# Editing an antibody Fv against a Halanaerobium phosphocarrier protein

The target is a phosphocarrier protein from an unclassified Halanaerobium: MIEKKIKIKNNNFLRAHYVAEFVNKSISYKSNITIAFDKKEVNAKNIIEVMNLRLDIDNKIEIKASGEDEKTAVIELKAFVNDETKTTNN

The starting Fv, numbered sequentially along each chain: VH: EVKLLESGPGLVQPSQTLSLTCTVSGFSLTKYGVSWVRQPPGKGLEWIAAIMNNGNIQYNSALKSRLSINRDTSKSQVFLKMNSLQTEDTAIYFCTRSVQFGGPDYWGPGTMVTVSS VL: DIQMTQSPPSLSASLGDKVTITCQASQDVIFLLAWYQQKPGKAPRQLIRYADMLDLGTPSRFSGSGSGRDFSFSISNVASEDIASYYCLQAFIGSTFGAGTKLEIK

Co-folded model of the target and the binder:
């Protein structure tokens, strides 16, 4: 299991399409992936659970991955979360 | 460049099995799913089935008992089978690139399948 | 499966009009709704996904809105190249197309 603490640098998770893209990216990994925030731990592959976190700028989260691609999953999801150029490209 | 190309028999008889192949390029089947959509002549679009990037399979529930979808990721191919064909299965069949929750974003040109005796 | 009720089945508009097409889902699809354009003899093209997100290359006169069960698609300043059939698609649980709307220019 690998885990990474991340401070959210933008308000992208308040946007519906961003949540959908994040969840779809999470689904592409074989690892089990969870997000911990505010005493909640949710399945990063469940769009309703992720959307209900209401993540916003300056929130601190922890992404945990366990499986054969756990290292790749954490690295790429961290990059996705704070990639400001992603919001300007379709 | 993302491309999808359908191939199949064109003409089939009732009660036979339809076999369609979608050959894709410009993306990996491990990163994007493929969906099948059909359109009877002069009618609307009907989503049939998908195999997603993680291998999960989804079927249109009205057709599910007659459908089988699988893929060969190393050959960049997706296969659709539909059993017990009837004349109302006559349609253009499209394969499409899909992401979970986003729907088809790139489409093949479609292949006409006519079910007739 | 989730049913999509799309209306109207056809529209006739003058150049420069604003037209609106609606889709209603049989159950909550959150915002997981896309809109497609199909010109005669062509494969469909995705114009909008996630209810309101325009695909790259979609003119800004196209717009989408809605959430939950009720969704709208609008074309402002209708042009002759907009002659096509339009379909909504829910992408939450499997996928389901609406029945379509044929747009004609008079």
């Amino acid at each position: 299991m690998i885990e990474k603490k991340i401070k959210i640098k933008n308000n992208n998770f308040l946007r519906a399409h961003y949540v959908a893209e994040f969840v779809n990216k999470s689904i592409s990994y074989k690892s089990n992936i969870t997000i911990a925030f505010d005493k909640k731990e949710v399945n990063a592959k469940n769009i309703i659970e992720v959307m209900n976190l209401r993540l916003d700028i300056d929130n601190k989260i922890e992404i945990k991955a366990s499986g054969e691609d756990e290292k790749t999953a954490v690295i790429e999801l961290k990059a996705f979360v704070n990639d400001e150029t992603k919001t300007t490209n379709n | 460049e993302v491309k999808l190309l359908e191939s199949g028999p064109g003409l089939v008889q009732p009660s036979q099995t339809l076999s369609l192949t979608c050959t894709v390029s410009g993306f990996s089947l491990t990163k994007y799913g493929v969906s099948w959509v059909r359109q009877p002549p002069g009618k609307g679009l009907e989503w049939i089935a998908a195999i997603m990037n993680n291998g999960n399979i989804q079927y249109n529930s009205a057709l599910k008992s007659r459908l089988s979808i699988n893929r060969d990721t190393s050959k960049s191919q997706v296969f659709l089978k539909m059993n017990s064909l009837q004349t109302e299965d006559t349609a253009i069949y499209f394969c499409t690139r899909s992401v979970q929750f986003g729907g088809p974003d790139y489409w093949g040109p479609g292949t006409m399948v006519t079910v007739s005796s | 499966d989730i049913q999509m009720t799309q209306s109207p089945p056809s529209l006739s508009a003058s150049l420069g009009d604003k037209v609106t097409i609606t889709c209603q889902a049989s159950q909550d699809v959150i915002f997981l709704l896309a809109w497609y354009q199909q010109k005669p003899g062509k494969a469909p093209r995705q114009l909008i996904r996630y209810a309101d997100m325009l695909d790259l290359g979609t003119p800004s006169r196209f717009s989408g809105s809605g959430s939950g069960r009720d969704f709208s698609f609008s074309i402002s300043n209708v042009a002759s190249e907009d002659i096509a059939s339009y379909y909504c698609l829910q992408a939450f649980i499997g996928s389901t197309f609406g029945a379509g709307t044929k747009l004609e220019i008079k």

The structures and binding effects described here may be plausible, but all are computed and none is measured.

## Candidate 1

The edit is heavy-chain Gln100 to Leu, in CDR-H3, where the glutamine lies against target Ile27 and hydrogen-bonds through its backbone to target Asn24. Predicted affinity decreases, and the starting design remains the incumbent. The variant has no reliable pose, so we can only suspect that leucine unsettles the loop in this particular background.

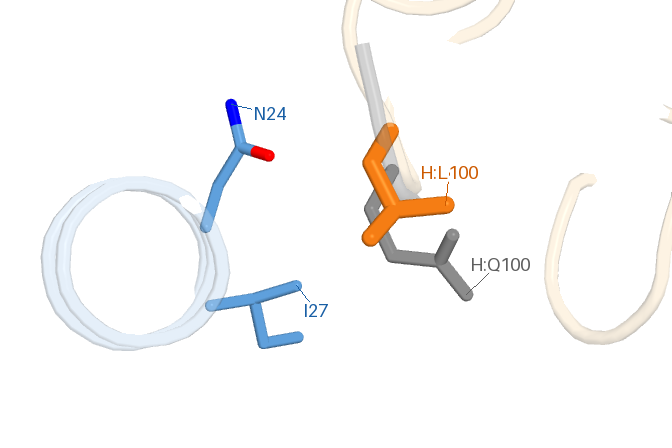
Heavy-chain Gln100 to Leu, with the old side chain gray, the new one orange, and target Asn24 and Ile27 blue. Dashes in these pictures mark polar contacts in a single prediction; only those that persist from model to model count as bonds in the text.

## Candidate 2

Heavy-chain Gly102 to Ala, in CDR-H3, comes with light-chain Met53 to Ile, in CDR-L2. The glycine has no lasting contact, while the methionine rests on target His17 and Asn90. The predicted effect is positive, making this the incumbent. Ala102 still has no steady partner, and Ile53 keeps only His17. Both replacements are less flexible, which may help, but their contributions cannot be separated.

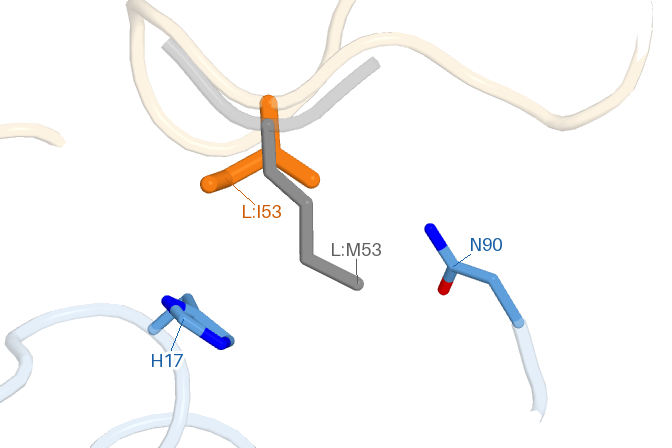
Light-chain Met53 to Ile, with target His17 and Asn90.

## Candidate 3

Both edits are in CDR-H3: heavy-chain Val99 to Leu and Phe101 to Leu. The valine grazes target Asn24, and the phenylalanine covers target Val23, Ile27 and Ile47. Predicted affinity hardly moves, so the incumbent stays. Leu99 still grazes Asn24, Leu101 trades Ile27 for Asn24, and heavy-chain Gln100 stops packing against Asn24. This hydrophobic patch apparently accepts an aliphatic side chain, at least in this pairing.

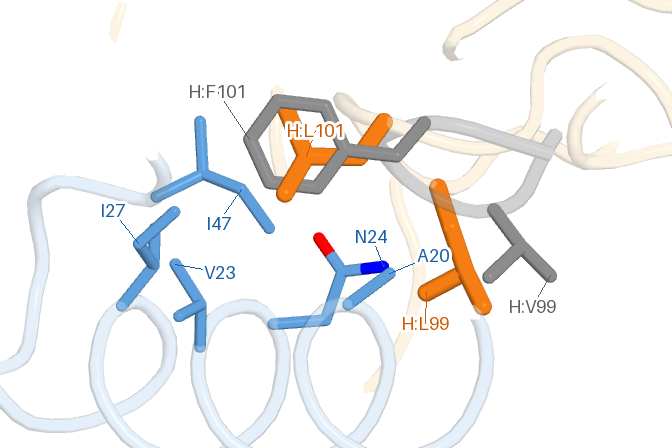
Heavy-chain Val99 to Leu and Phe101 to Leu, with target Val23, Asn24, Ile27 and Ile47.

## Candidate 4

Heavy-chain Asn53 to Tyr (CDR-H2) and Phe101 to Ile join light-chain Phe31 to Tyr (CDR-L1). Asn53 brushes target Ser28, Phe101 covers its hydrophobic patch, and Phe31 sits against target Ala16, His17, Ala20 and Met51. Predicted affinity decreases sharply. No dependable pose emerges; altering both phenylalanines may disturb too much packing, though the bulkier residue 53 could also contribute.

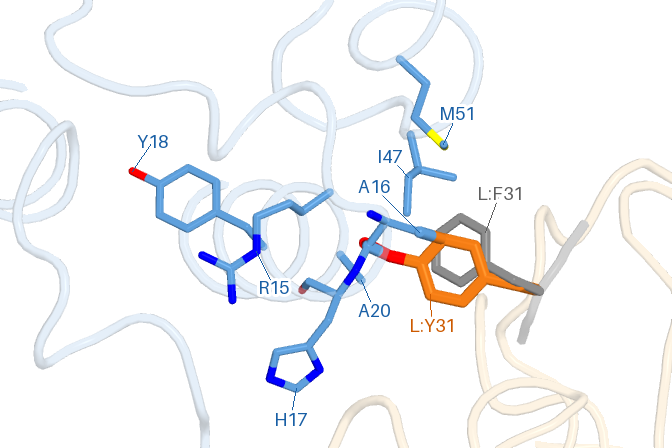
Light-chain Phe31 to Tyr, with target residues including Ala16, His17, Ala20 and Met51.

## Candidate 5

Light-chain Leu54 to Asn changes a CDR-L2 residue with no persistent target contact. The predicted effect is negative, and the Fv can no longer be placed with confidence. The contacts do not explain this, although leucine might support the loop from within.

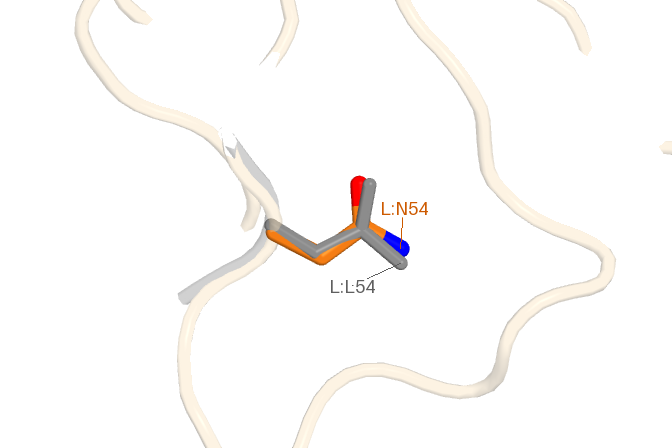
Light-chain Leu54 to Asn, with no target residue near enough to draw.

## Candidate 6

Here heavy-chain Phe101 to Trp accompanies light-chain Phe31 to Leu and Leu54 to Met. Phe101 occupies the patch around target Val23, Phe31 the one around target Ala16, and Leu54 has no steady partner. The result is a large decrease in predicted affinity, with no trustworthy pose. Enlarging one ring while removing the other plausibly spoils the fit, but no single edit can be blamed.

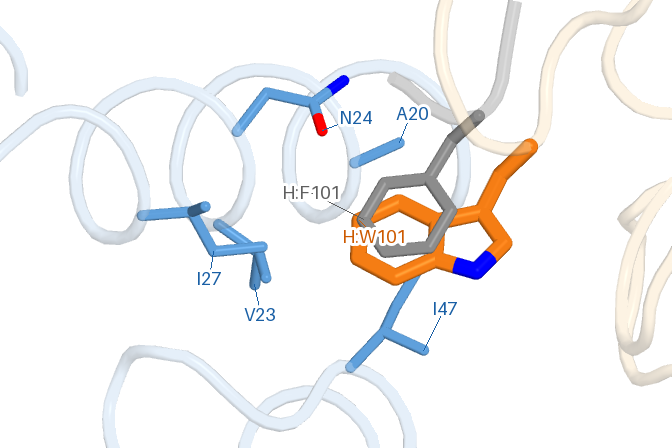
Heavy-chain Phe101 to Trp, with target Ala20, Val23, Asn24, Ile27 and Ile47.

## Candidate 7

Heavy-chain Asp105 to Gly removes a CDR-H3 carboxylate that makes no regular contact with the target. Predicted affinity increases greatly, and this becomes the incumbent.

Gly105 only brushes Asn90, the target's last residue, but other positions now engage it. Heavy-chain Gly103 hydrogen-bonds to it through the backbone, heavy-chain Tyr106 packs against it, and light-chain framework Gln46 adds a hydrogen bond. Probably the aspartate's bulk or negative charge was keeping the target's C-terminus out of this site.

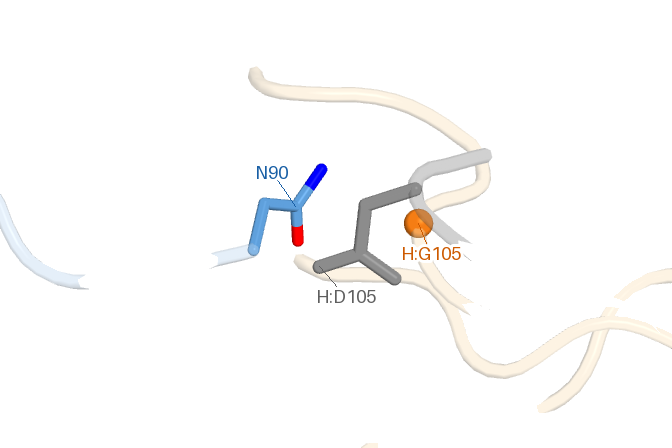
Heavy-chain Asp105 to Gly, with target Asn90.

## Candidate 8

The edits are light-chain Ile30 to Gly, in CDR-L1, and Tyr50 to Met, in CDR-L2. The isoleucine contacts target Met51, and the tyrosine lies along target His17, Ala20 and Glu21. The predicted effect is strongly negative, leaving the pose uncertain. Lost packing is a likely cause, since glycine has no side chain and methionine lacks a ring's broad face.

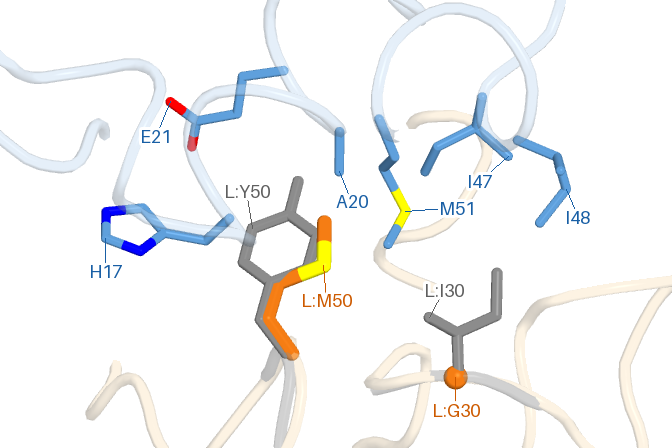
Light-chain Ile30 to Gly and Tyr50 to Met, overlaid on the incumbent's pose, with target His17, Ala20, Glu21 and Met51.

## Candidate 9

Light-chain Phe31 to Tyr now appears alone, adding a hydroxyl to the ring that meets target Ala16, His17, Ala20 and Met51. Predicted affinity decreases. The tyrosine hydrogen-bonds to the backbone of Ala16 and still packs against Ala16 and Met51, but loses His17 and Ala20. Accommodating the hydroxyl seems to cost more in packing than the bond repays.

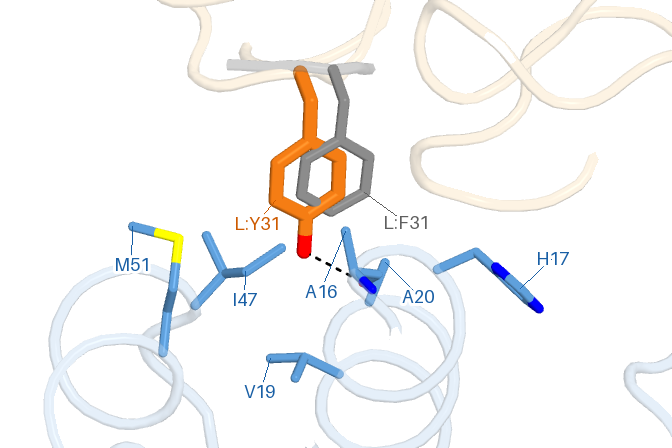
Light-chain Phe31 to Tyr, with target Ala16, His17, Ala20 and Met51.

## Candidate 10

Light-chain Asp55 to Asn neutralizes a CDR-L2 residue in glancing contact with target Asn90. The predicted effect is about neutral, and the edit is not kept. Asn55 makes the same faint contact, while light-chain Arg49 loses its packing against Asn90. The charge here appears to matter little.

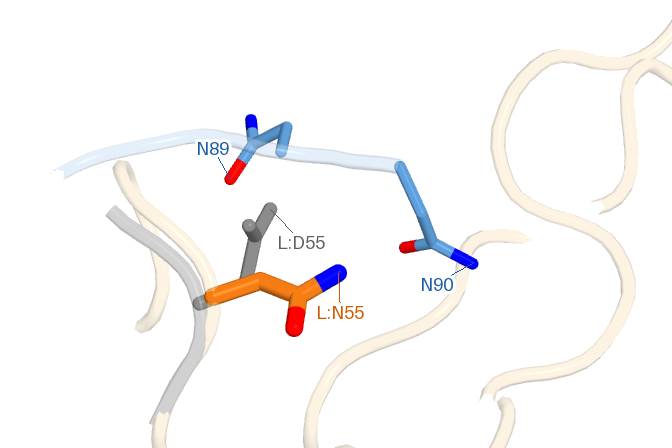
Light-chain Asp55 to Asn, with target Asn89 and Asn90.

## Candidate 11

Heavy-chain Asn54 to Lys replaces a CDR-H2 residue that hydrogen-bonds to the backbone of target Ile27. Predicted affinity decreases steeply, and no convincing pose remains. A long, charged lysine probably cannot reproduce the short amide's approach to the helix.

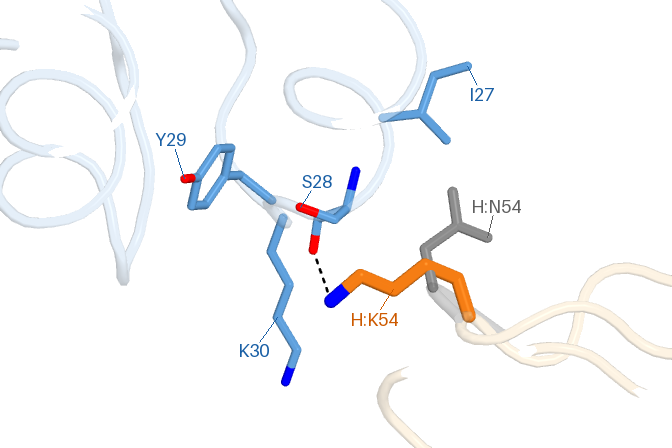
Heavy-chain Asn54 to Lys, with target Ile27, Ser28, Tyr29 and Lys30.

## Candidate 12

This candidate pairs heavy-chain Asn53 to Ser with Gly103 to Leu. The asparagine rests against target Ser28, and the glycine's backbone bonds to target Asn90. There is a large negative effect on predicted binding, and the new contacts cannot be read reliably. Leucine may crowd the target's tail, though shortening residue 53 could matter too.

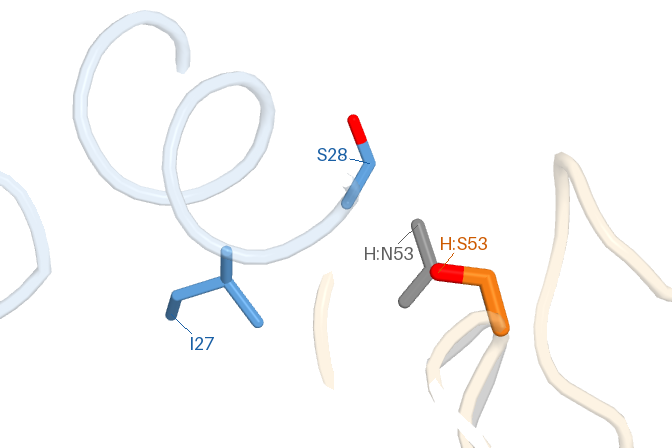
Heavy-chain Asn53 to Ser, overlaid on the incumbent's pose, with target Ile27 and Ser28.

## Candidate 13

Heavy-chain Gly103 to Lys comes with light-chain Asp55 to Glu and Leu56 to Ile. All face the target's tail: Gly103 bonds to Asn90, Asp55 skims it, and Leu56 skims Asn89. Predicted affinity decreases markedly, without a settled pose. A long side chain at 103 may obstruct the tail or distort CDR-H3, but neither this candidate nor the previous one isolates that position.

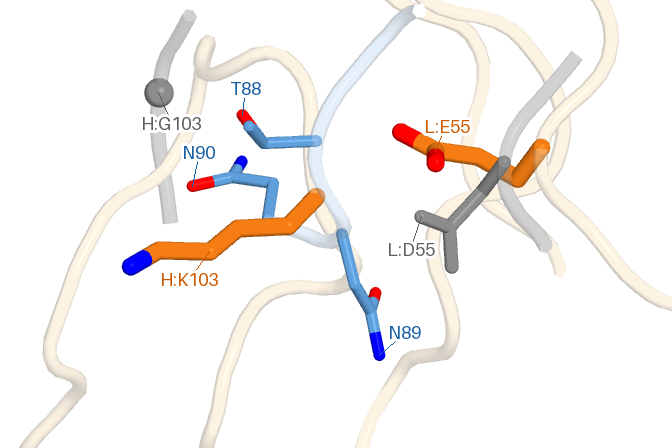
Heavy-chain Gly103 to Lys and light-chain Asp55 to Glu, overlaid on the incumbent's pose, with target Thr88, Asn89 and Asn90.

## Candidate 14

Heavy-chain Gly105 to Leu and Tyr106 to Arg are combined with light-chain Tyr50 to Phe. Gly105 grazes target Asn90, Tyr106 packs against it, and Tyr50 covers target His17, Ala20 and Glu21. The predicted effect is heavily negative, and the docking is unresolved. Refilling the space at 105 could exclude the tail, but either tyrosine edit may share the blame.

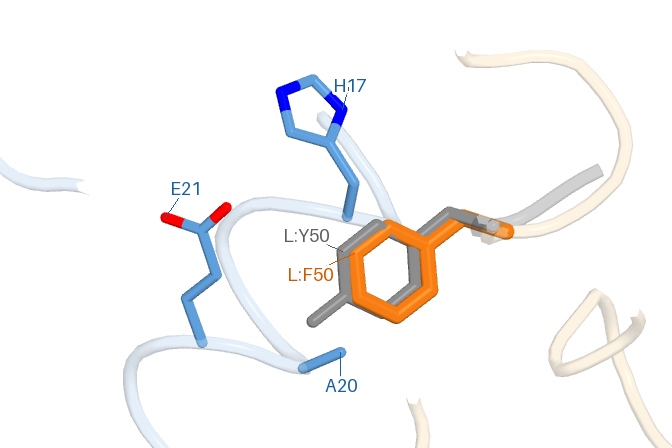
Light-chain Tyr50 to Phe, with target His17, Ala20 and Glu21.

## Candidate 15

Heavy-chain Gln100 to Leu returns, alongside light-chain Ile30 to Leu and Asp55 to Asn. Gln100 meets target Asn24 through packing and a backbone hydrogen bond, Ile30 rests on target Met51, and Asp55 brushes target Asn90. Predicted affinity increases, and all three edits pass into the new incumbent.

The new contacts are all faint: Leu100 with target Asn24 and Ile27, Leu30 with target Ile47, Ile48 and Met51, and Asn55 with Asn90. They do not explain the gain. Since Leu100 alone is unfavorable in the starting design, either its effect depends on context or its companions outweigh it.

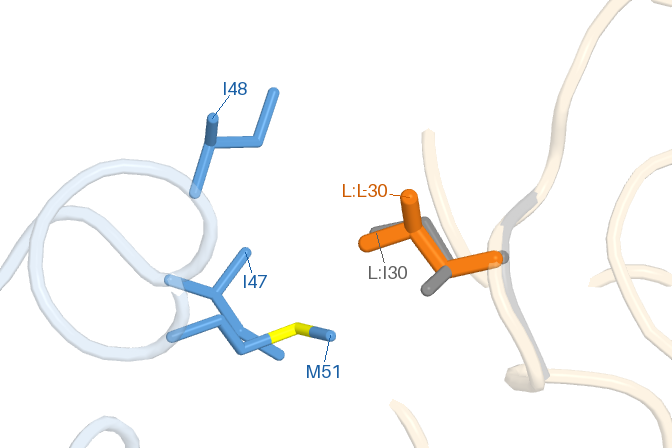
Light-chain Ile30 to Leu, with target Ile47, Ile48 and Met51.

## Candidate 16

Each heavy-chain CDR takes an edit: Lys31 to Ser, Met52 to Trp and Ser98 to Thr. None of the old residues touches the target consistently. Predicted affinity is essentially unchanged, and the incumbent stands. The replacements make no steady contact either. Heavy-chain Asn54 regains its bond to the backbone of target Ile27, and Phe101 its packing against that residue, without evident net benefit.

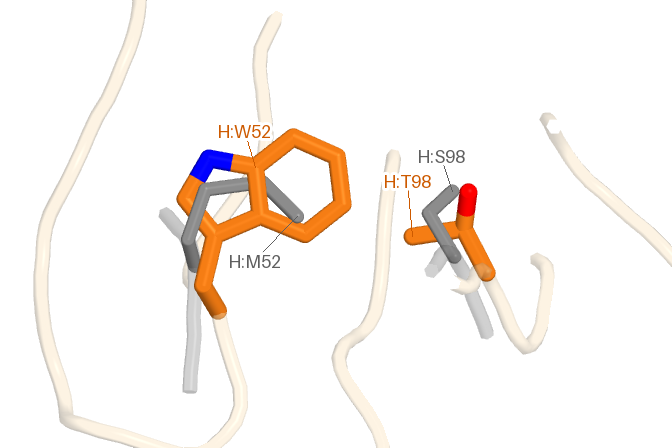
Heavy-chain Met52 to Trp and Ser98 to Thr, with no target residue close enough to show.

## Candidate 17

Heavy-chain Ser98 to Thr is paired with light-chain Val29 to Ile, in CDR-L1; neither old residue has a stable target contact. Predicted affinity stays about level, so neither edit is carried forward. The new residues also lack steady partners. Heavy-chain Leu100 gains packing against target Ile27 while light-chain Phe92 loses target Ile48, changes that may cancel.

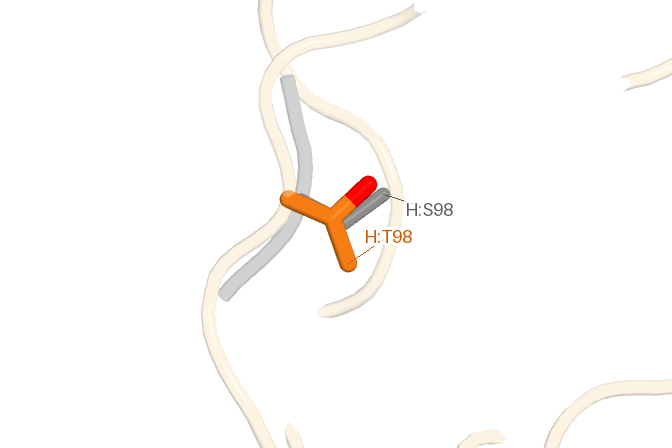
Heavy-chain Ser98 to Thr, with no target residue within drawing range.

## The resulting design and what the predictions favor

The best design overall is candidate 15: VH: EVKLLESGPGLVQPSQTLSLTCTVSGFSLTKYGVSWVRQPPGKGLEWIAAIMNNGNIQYNSALKSRLSINRDTSKSQVFLKMNSLQTEDTAIYFCTRSVLFAGPGYWGPGTMVTVSS VL: DIQMTQSPPSLSASLGDKVTITCQASQDVLFLLAWYQQKPGKAPRQLIRYADILNLGTPSRFSGSGSGRDFSFSISNVASEDIASYYCLQAFIGSTFGAGTKLEIK

It carries heavy-chain Gln100 to Leu, Gly102 to Ala and Asp105 to Gly, with light-chain Ile30 to Leu, Met53 to Ile and Asp55 to Asn. Its predicted affinity is far above that of the start, although the modelled interface is only moderately confident.

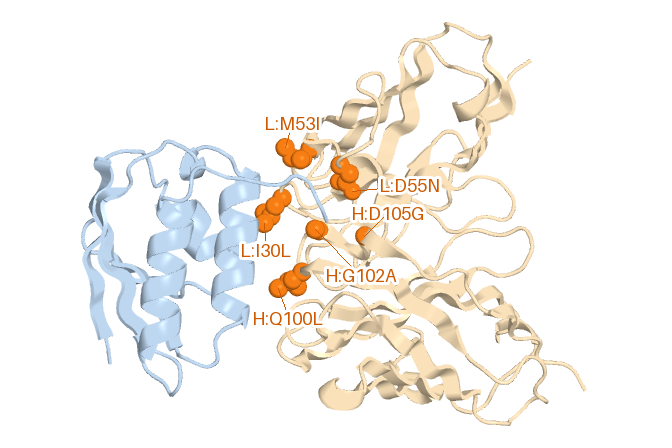
The final complex, with the target pale blue, the binder pale orange, and side chains that differ from the start as orange spheres.

Against the target's helices, the predictions favor aromatic and aliphatic side chains. Light-chain Phe31 covers target Ala16, His17, Ala20 and Met51, and fares better without a hydroxyl. Light-chain Tyr50 and Ile53 share target His17, while light-chain Leu32 and Phe92, both unedited throughout, meet target Ile47 and Ile48. Heavy-chain Phe101 covers target Ala20, Val23 and Ile47, and leucine appears tolerable there.

At the target's tail, the predictions favor room and hydrogen-bonding partners. Glycine in place of heavy-chain Asp105 is the clearest single gain. With it, target Asn90 meets heavy-chain Gly103 and Tyr106 and light-chain Gln46, and in the final model light-chain Arg49 bonds to the backbone of target Thr88.

The edits to avoid on their own evidence are heavy-chain Asn54 to Lys and light-chain Phe31 to Tyr and Leu54 to Asn. Less certainly, because they come only in combinations, the predictions also disfavor bulky residues at heavy-chain 103 and 105 and replacements for light-chain Tyr50.